Designing an antibody Fv against the Providencia excisionase

The starting design is an antibody Fv that lies across two helical stretches and a loop of an excisionase from Providencia. The structures and binding effects described here, however plausible, are computed rather than measured.

Target: MTLDNAYMTTKDVCEHLRISSRTLDRRRKRAVLPFPEPDCSYQGSENRWFKYKVLEWQTKDSELSKASRK

Starting design: VH: QVQLQESGPGLVKPSETLSLTCTVSGGSISGYLGSWIRQPPGKGLEWIGYILHGISTNYNPSLKSRVTISVDTAKNQFSLNLNSVTAADTAVYYCARGQYDKDDIGQSIFYLDVWGQGTPVTVSS VL: DIVMTQSPLSLPVTPGEPASMSCRSSQSLVTSDGNNVLDWYLQKPGQSPQLLIYLASNRASGVSDRFSGSGSGTNFTLKISRVEAEDVGVYYCMQSFESPATFGPGTKVDIK

Predicted starting complex, target first:
Amino acid sequence: MTLDNAYMTTKDVCEHLRISSRTLDRRRKRAVLPFPEPDCSYQGSENRWFKYKVLEWQTKDSELSKASRK
Amino acid sequence: QVQLQESGPGLVKPSETLSLTCTVSGGSISGYLGSWIRQPPGKGLEWIGYILHGISTNYNPSLKSRVTISVDTAKNQFSLNLNSVTAADTAVYYCARGQYDKDDIGQSIFYLDVWGQGTPVTVSS
Amino acid sequence: DIVMTQSPLSLPVTPGEPASMSCRSSQSLVTSDGNNVLDWYLQKPGQSPQLLIYLASNRASGVSDRFSGSGSGTNFTLKISRVEAEDVGVYYCMQSFESPATFGPGTKVDIK
Repeated sequence: MTLDNAYMTTKDVCEHLRISSRTLDRRRKRAVLPFPEPDCSYQGSENRWFKYKVLEWQTKDSELSKASRK
Repeated sequence: QVQLQESGPGLVKPSETLSLTCTVSGGSISGYLGSWIRQPPGKGLEWIGYILHGISTNYNPSLKSRVTISVDTAKNQFSLNLNSVTAADTAVYYCARGQYDKDDIGQSIFYLDVWGQGTPVTVSS
Repeated sequence: DIVMTQSPLSLPVTPGEPASMSCRSSQSLVTSDGNNVLDWYLQKPGQSPQLLIYLASNRASGVSDRFSGSGSGTNFTLKISRVEAEDVGVYYCMQSFESPATFGPGTKVDIK
């Protein structure tokens, strides 16, 4: 049984991916394979993502990088 | 050369699902975006979304709750389903193939290099 | 959403003469690599759109060298060095820098 309900905050995501919060915002907005929408988000509170979604996106982002290399 | 052709019914009743298929010939859809775009009569173009097989789907937020784009690589086809249609969904629907790229710091691009001829869809009783 | 605007909305042209049109975006379209994620499409009367220019300045395959694109950031220009009758149609700019991809309202090019 997988614990799919673990959350990552914006800080956790940035630390995991080794990027700035500005870079994360750009990846959330980009046209091809945008970073997923938060699983928990409300006005004035920290965005949260299920960890499994972050890991899935990271795998797909690696695949996208390989497909894009000349 | 690569050609795209839309197919599907030209008349759909309100509240029903619009289903269209794009058939790709002269090349593979694998490794390209399959995208749908629509144009209401006498108006401009609206991007609906894309599928990149095995990697990504993305939809215009204005339609996201009602739209699904899928691909069948064995048939070299991709499809559009738009649920719960109204008269506002009356348009010419285009399929298009896209080139895409991602730079080393994670920005992405695409552009639609081959288009189908378009298929008119009317939503009416 | 990134709003795209185009000027003029109607552009009457004389065959043999140059023509120019512009596209503006509500936000910068430049990537950190210096690419401007702005494309131009032509929709001739009764036809589907066709790609003319991608990444602001690259001509698509088979497009006449009479067409050139330029600009950076938020301000882009499409030029036709010598207008021909087959250039009639609606010219759309599109951005794919951010989701959703958005088109401008078009510049309708007609013979005077």

Numbering is sequential along each chain, and binder residues are marked VH or VL. CDR-H2 runs along the target's Arg30–Pro34 loop, where VH Tyr50, Ser56 and Asn58 hydrogen-bond to the backbone. CDR-H3 adds VH Ser108 and Phe110 against target Val32. On the target's C-terminal helix, VH Ile55, Tyr100 and Lys102 converge on Leu64, and the lysine also forms a salt bridge with Asp61. VL Glu98 and Ser99 meet target Lys29.

1. With VH Lys102→Tyr, the binder's predicted hold on the target loosens sharply. The CDR-H3 lysine pairs with target Asp61 and hydrogen-bonds to Ser65 and Ser68. Tyrosine gives all this up, packing on target Arg30, Val32 and Leu64 and bonding to the Val32 backbone. The ring apparently cannot make up for the lost polar links to the helix, so the starting Fv remains the working design.

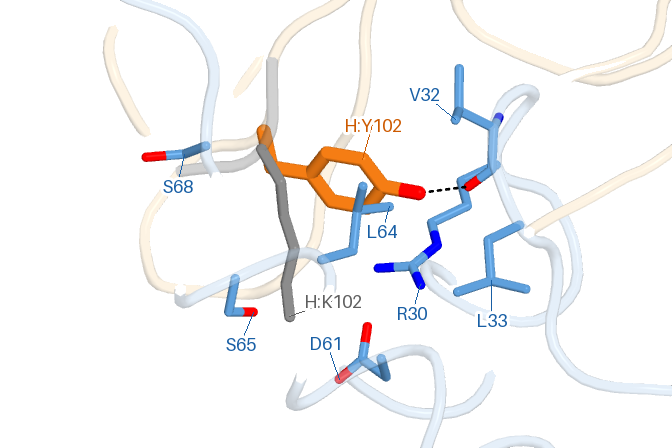
VH Lys102→Tyr near target Arg30, Val32, Asp61 and Ser65, with the old side chain gray, the new one orange and target residues blue. The close-ups each come from a single predicted structure, whose polar contacts are dashed; a bond that most other predictions lack is treated as absent in the text.

2. VH Tyr100→Phe improves predicted affinity for the target. Both rings pack from CDR-H3 onto target Leu64 and Ala67, while VH Asn58 and Ser108 lose their bonds to the target's Ala31 backbone. The contacts do not explain the gain, though shedding a hydroxyl that has no steady target partner may suit this nonpolar patch. The variant becomes the working design.

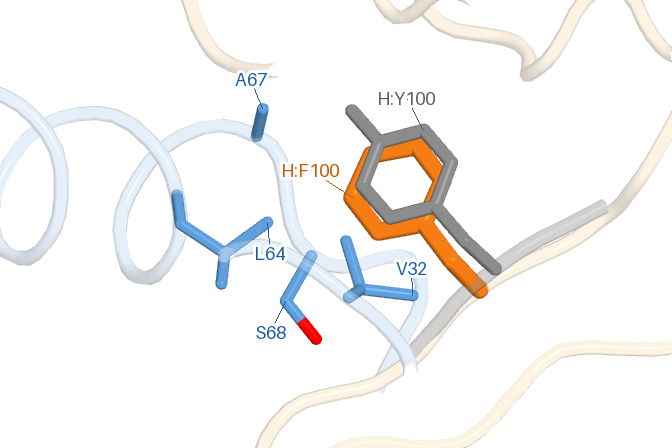
VH Tyr100→Phe beside target Val32, Leu64, Ala67 and Ser68.

3. As a result of VH Ser30→Gly + VH Tyr32→Leu + VH Ile55→Leu, computed affinity decreases. The CDR-H1 positions, 30 and 32, make no lasting target contact before or after. In CDR-H2, leucine keeps the isoleucine's packing on target Glu63 and Leu64 and adds Lys60. Despite gains elsewhere, VH Gly54 loses its bond to Lys60, and VH Lys102 loses those to Ser68 and the Asp61 backbone. The fit on the helix may be disturbed, but no single mutation can be blamed, and none is kept.

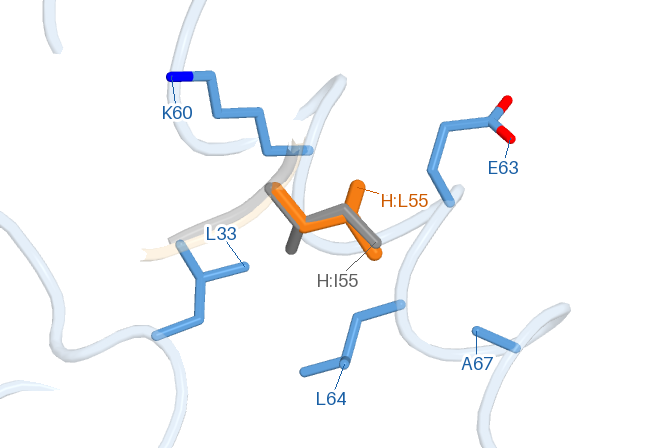
VH Ile55→Leu with target Lys60, Glu63 and Leu64.

4. With VH Phe100→Ser, the modelled grip on the target slackens. The ring rests on target Leu64 and Ala67, whereas serine only grazes Val32, Leu64, Ser68 and Arg69. A small polar side chain probably leaves this hydrophobic surface poorly covered, and phenylalanine stays.

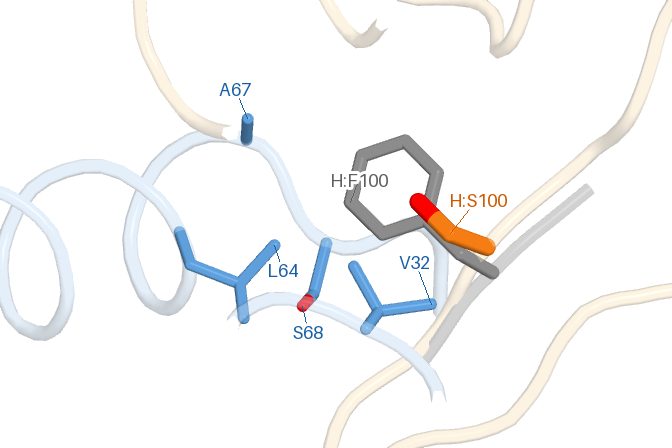
VH Phe100→Ser next to target Val32, Leu64, Ala67 and Ser68.

5. VH Leu52→Tyr greatly weakens predicted affinity. This CDR-H2 leucine just brushes target Val32 and Leu64, while tyrosine packs on Leu64, so the contacts alone do not account for the drop. Perhaps the ring is too bulky for the space where the target's loop and helix meet. The leucine is retained.

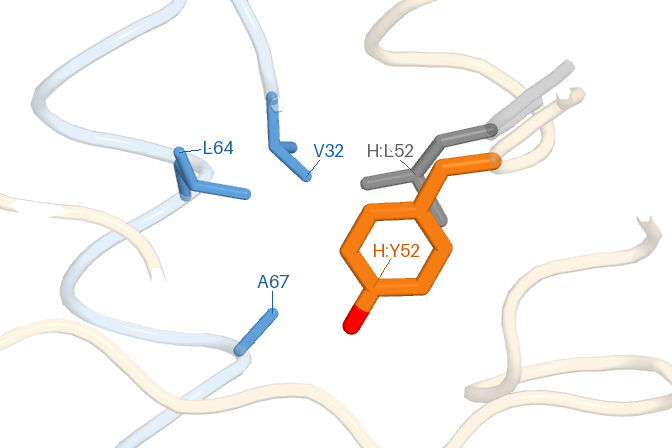
VH Leu52→Tyr among target Val32, Leu64 and Ala67.

6. After VH Gln99→His, computed affinity holds about level. Neither side chain at this CDR-H3 position engages the target steadily, which likely explains the indifference. The working design keeps glutamine.

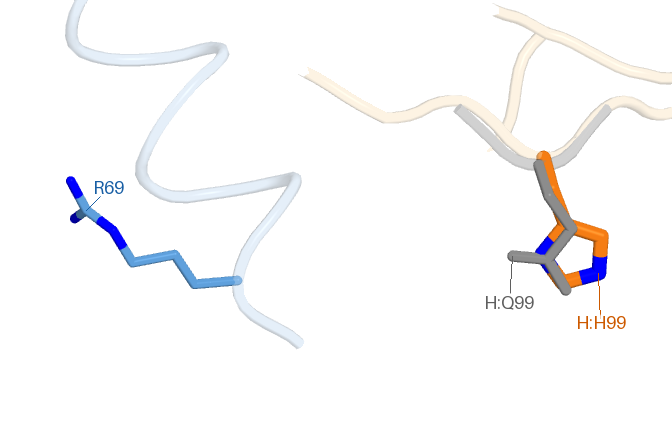
VH Gln99→His shown with target Arg69.

7. With VH Ser56→Ala, the predicted hold is essentially unchanged. Alanine cannot make the serine's hydrogen bond to the target's Leu33 backbone, but it still packs on that residue, and VH Tyr50 gains packing on target Ala31. The hydroxyl therefore looks dispensable, though the mutation is not adopted.

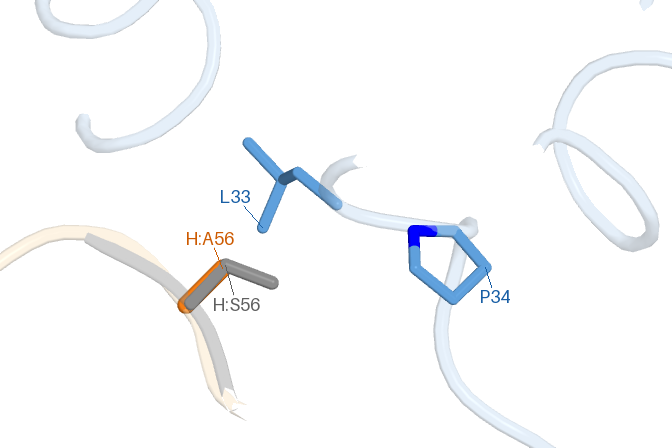
VH Ser56→Ala alongside target Leu33 and Pro34.

8. VH Ile55→Asp weakens predicted affinity severely. Aspartate forms a salt bridge with target Lys60 but abandons the packing on Glu63 and Leu64. Its neighbours shift too: VH Gly54 lets go of Lys60, and VH Ser56 leaves target Leu33 to bond with that lysine. An exposed ion pair seems a poor trade for nonpolar packing, especially near the like charge of Glu63. Isoleucine stays.

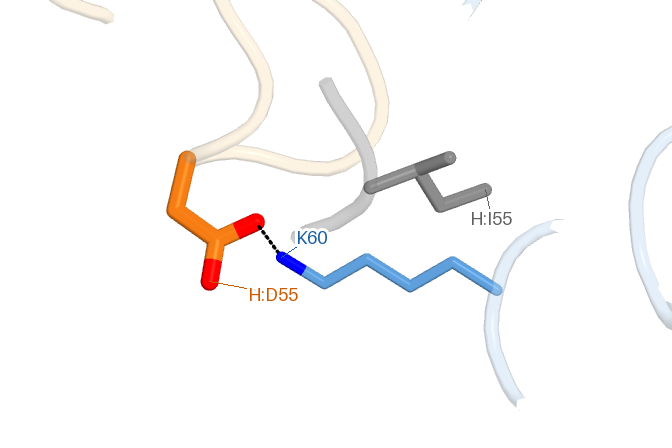
VH Ile55→Asp with target Lys60, the old binder laid onto the new pose.

9. As a result of VH Gly31→Asn + VH Lys102→Arg + VL Val30→Leu, computed affinity falls steeply. The mutations in CDR-H1 and CDR-L1 make no persistent target contact, nor do the residues they replace. Arginine keeps the salt bridge to target Asp61 but loses the bond to its backbone, and brings positive charge near target Arg27 as well as Arg30. Repulsion is a plausible cause, although the arginine is not tested alone. All three are discarded.

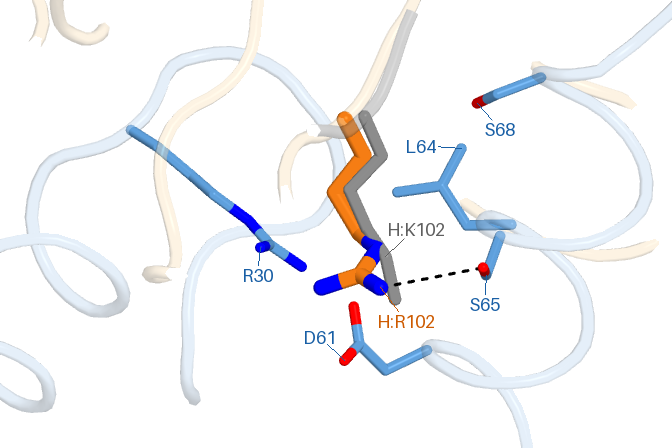
VH Lys102→Arg amid target Arg30, Asp61, Leu64, Ser65 and Ser68.

10. With VH Asp101→Lys + VH Ser108→Ala + VL Ser32→Leu, the predicted hold tightens. The CDR-L1 leucine packs on target Arg26, where serine had no regular contact. VH Ala108 still packs on target Arg30 and Val32, though without the serine's bond to the Val32 backbone, and VH Lys101, like the aspartate, merely skims target Ser68. VH Asn58 regains its bond to target Ala31. The added packing may help, but the credit belongs to the three together, and all enter the working design.

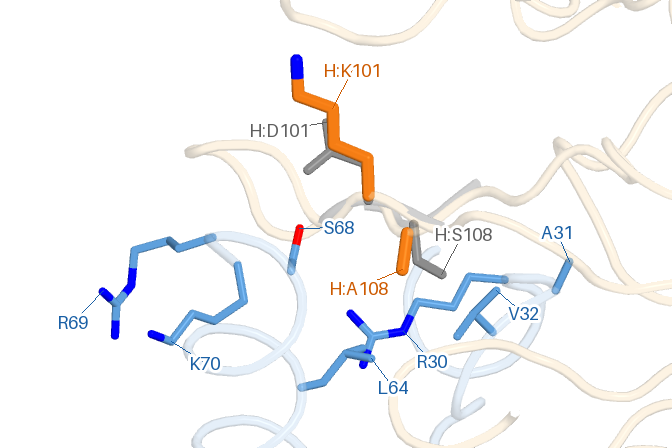
VH Ser108→Ala and VH Asp101→Lys with target Arg30, Val32, Ser68 and Arg69.

11. VH Tyr111→Trp leaves predicted affinity much as it is. Neither ring has a stable target contact. Elsewhere in CDR-H3, VH Ala108 gains a backbone bond to target Val32 and VH Ile105 loses one to target Arg27, changes that may offset each other. Tyrosine is kept.

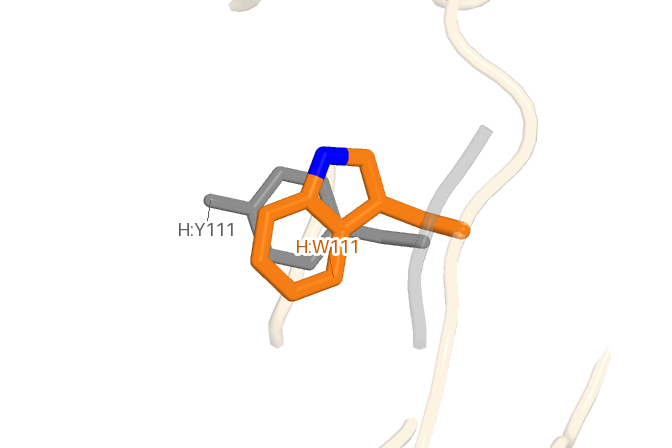
VH Tyr111→Trp, with no target residue close enough to be drawn.

12. Following VH Gln107→Asp, computed affinity holds roughly steady. The CDR-H3 glutamine scarcely reaches target Arg30, while aspartate packs and forms a salt bridge with Arg26, which VL Phe97 now engages too. VH Lys102 meanwhile loses its bond to the target's Asp61 backbone. The new ion pair may only repay the cost of stripping water from its charges, and it is not carried forward.

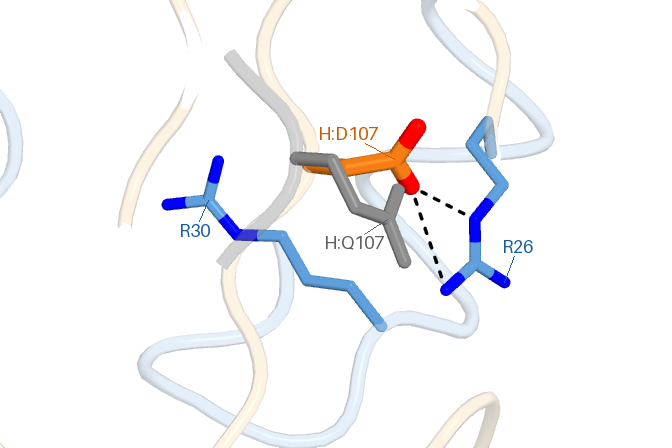
VH Gln107→Asp beside target Arg26 and Arg30.

13. With VH Tyr50→Trp + VH Phe100→Met + VH Lys102→Arg, the modelled hold loosens drastically. Tryptophan still packs on target Val32 but loses the tyrosine's bonds to the Ala31 and Leu33 backbone. Methionine and arginine both leave target Leu64 and make backbone bonds to Arg69, further along the chain. The arginine keeps the Asp61 salt bridge but again lies near target Arg27 and Arg30. Any of these changes could contribute, and the working design stands.

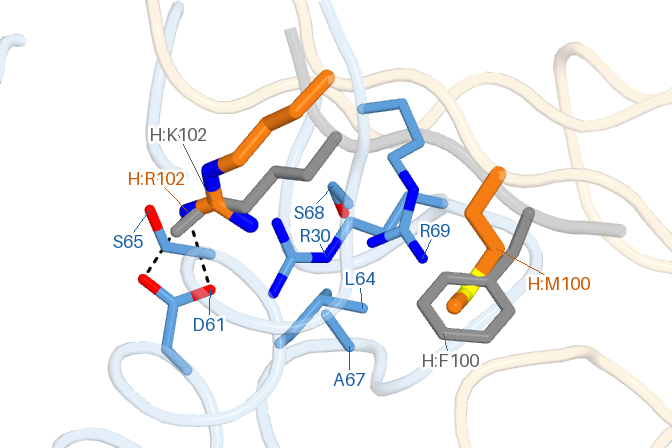
VH Lys102→Arg and VH Phe100→Met with target Arg30, Asp61, Leu64, Ala67 and Arg69.

14. VH Lys101→Leu + VH Lys102→Gln + VH Ile105→Tyr leaves predicted affinity about the same. Leucine picks up packing on target Arg69, while tyrosine loses the isoleucine's backbone bond to Arg27 and only glances off Thr23 and Arg26. Glutamine replaces the salt bridge to target Asp61 with a hydrogen bond, preserves contact with Leu64, Ser65 and Ser68, and removes the like charge beside Arg30. A neutral donor may thus serve here, unless the accompanying mutations mask a loss. None is adopted.

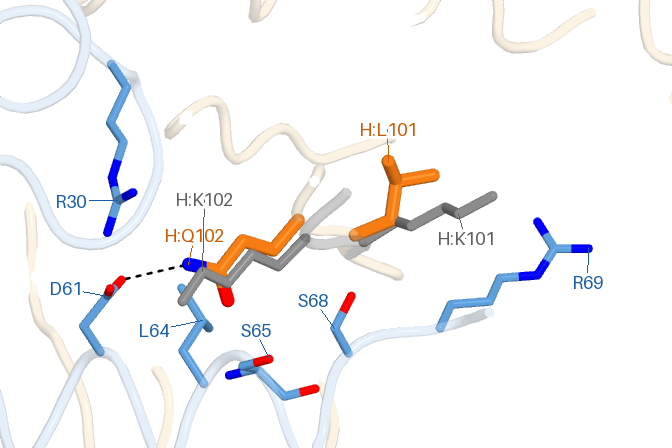
VH Lys102→Gln and VH Lys101→Leu with target Arg30, Asp61, Ser65 and Arg69.

15. With VH Asn58→Thr in place, computed affinity barely moves. Threonine keeps the packing on target Pro34 but drops the bond to the Ala31 backbone, while VH Ala108 gains one to Val32. The Ala31 bond comes and goes between variants and probably contributes little. Asparagine remains.

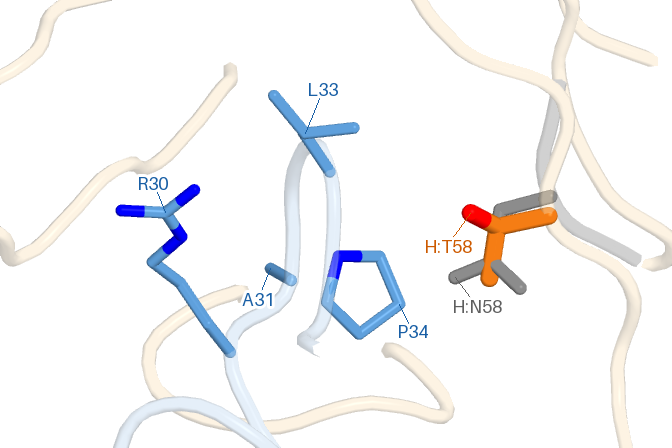
VH Asn58→Thr near target Ala31, Leu33 and Pro34.

The best design overall is variant 10, carrying VH Tyr100→Phe + VH Asp101→Lys + VH Ser108→Ala + VL Ser32→Leu. It is predicted to bind better than the start, with moderate confidence in the modelled interface.

Final design: VH: QVQLQESGPGLVKPSETLSLTCTVSGGSISGYLGSWIRQPPGKGLEWIGYILHGISTNYNPSLKSRVTISVDTAKNQFSLNLNSVTAADTAVYYCARGQFKKDDIGQAIFYLDVWGQGTPVTVSS VL: DIVMTQSPLSLPVTPGEPASMSCRSSQSLVTLDGNNVLDWYLQKPGQSPQLLIYLASNRASGVSDRFSGSGSGTNFTLKISRVEAEDVGVYYCMQSFESPATFGPGTKVDIK

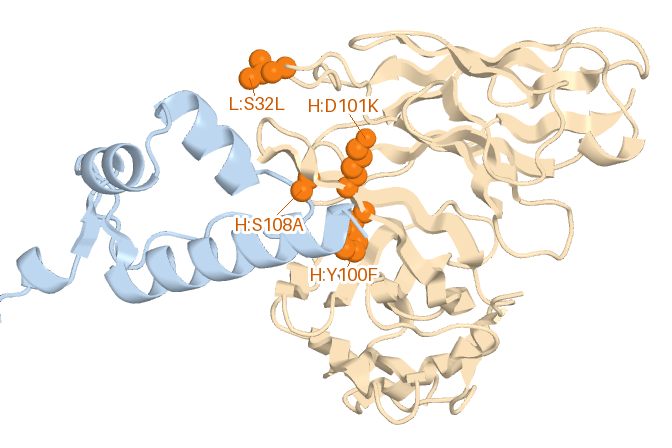
The whole final complex, with the target pale blue, the binder pale orange and side chains that differ from the start as orange spheres.

For this target, the predictions favor nonpolar cover around Leu64: phenylalanine at VH 100, isoleucine at VH 55 and a modestly sized leucine at VH 52. At VH 102 they favor a slender hydrogen-bond donor that reaches target Asp61 and Ser65, namely lysine or possibly glutamine. On the target's loop, the preferred design has VH Tyr50 bonding to the backbone and VH Ala108 and Phe110 packing on Val32, while VH 56 and 58 tolerate small substitutions that keep their packing. VL Leu32 against target Arg26 may help, though it is never tested alone.

The models argue against tyrosine at VH 52 or 102, serine at VH 100 and aspartate at VH 55. Arginine at VH 102, close to the target's own arginines, is also suspect, though seen only in combinations. New salt bridges at the rim bring no predicted gain, and are best not bought at the expense of packing on Leu64.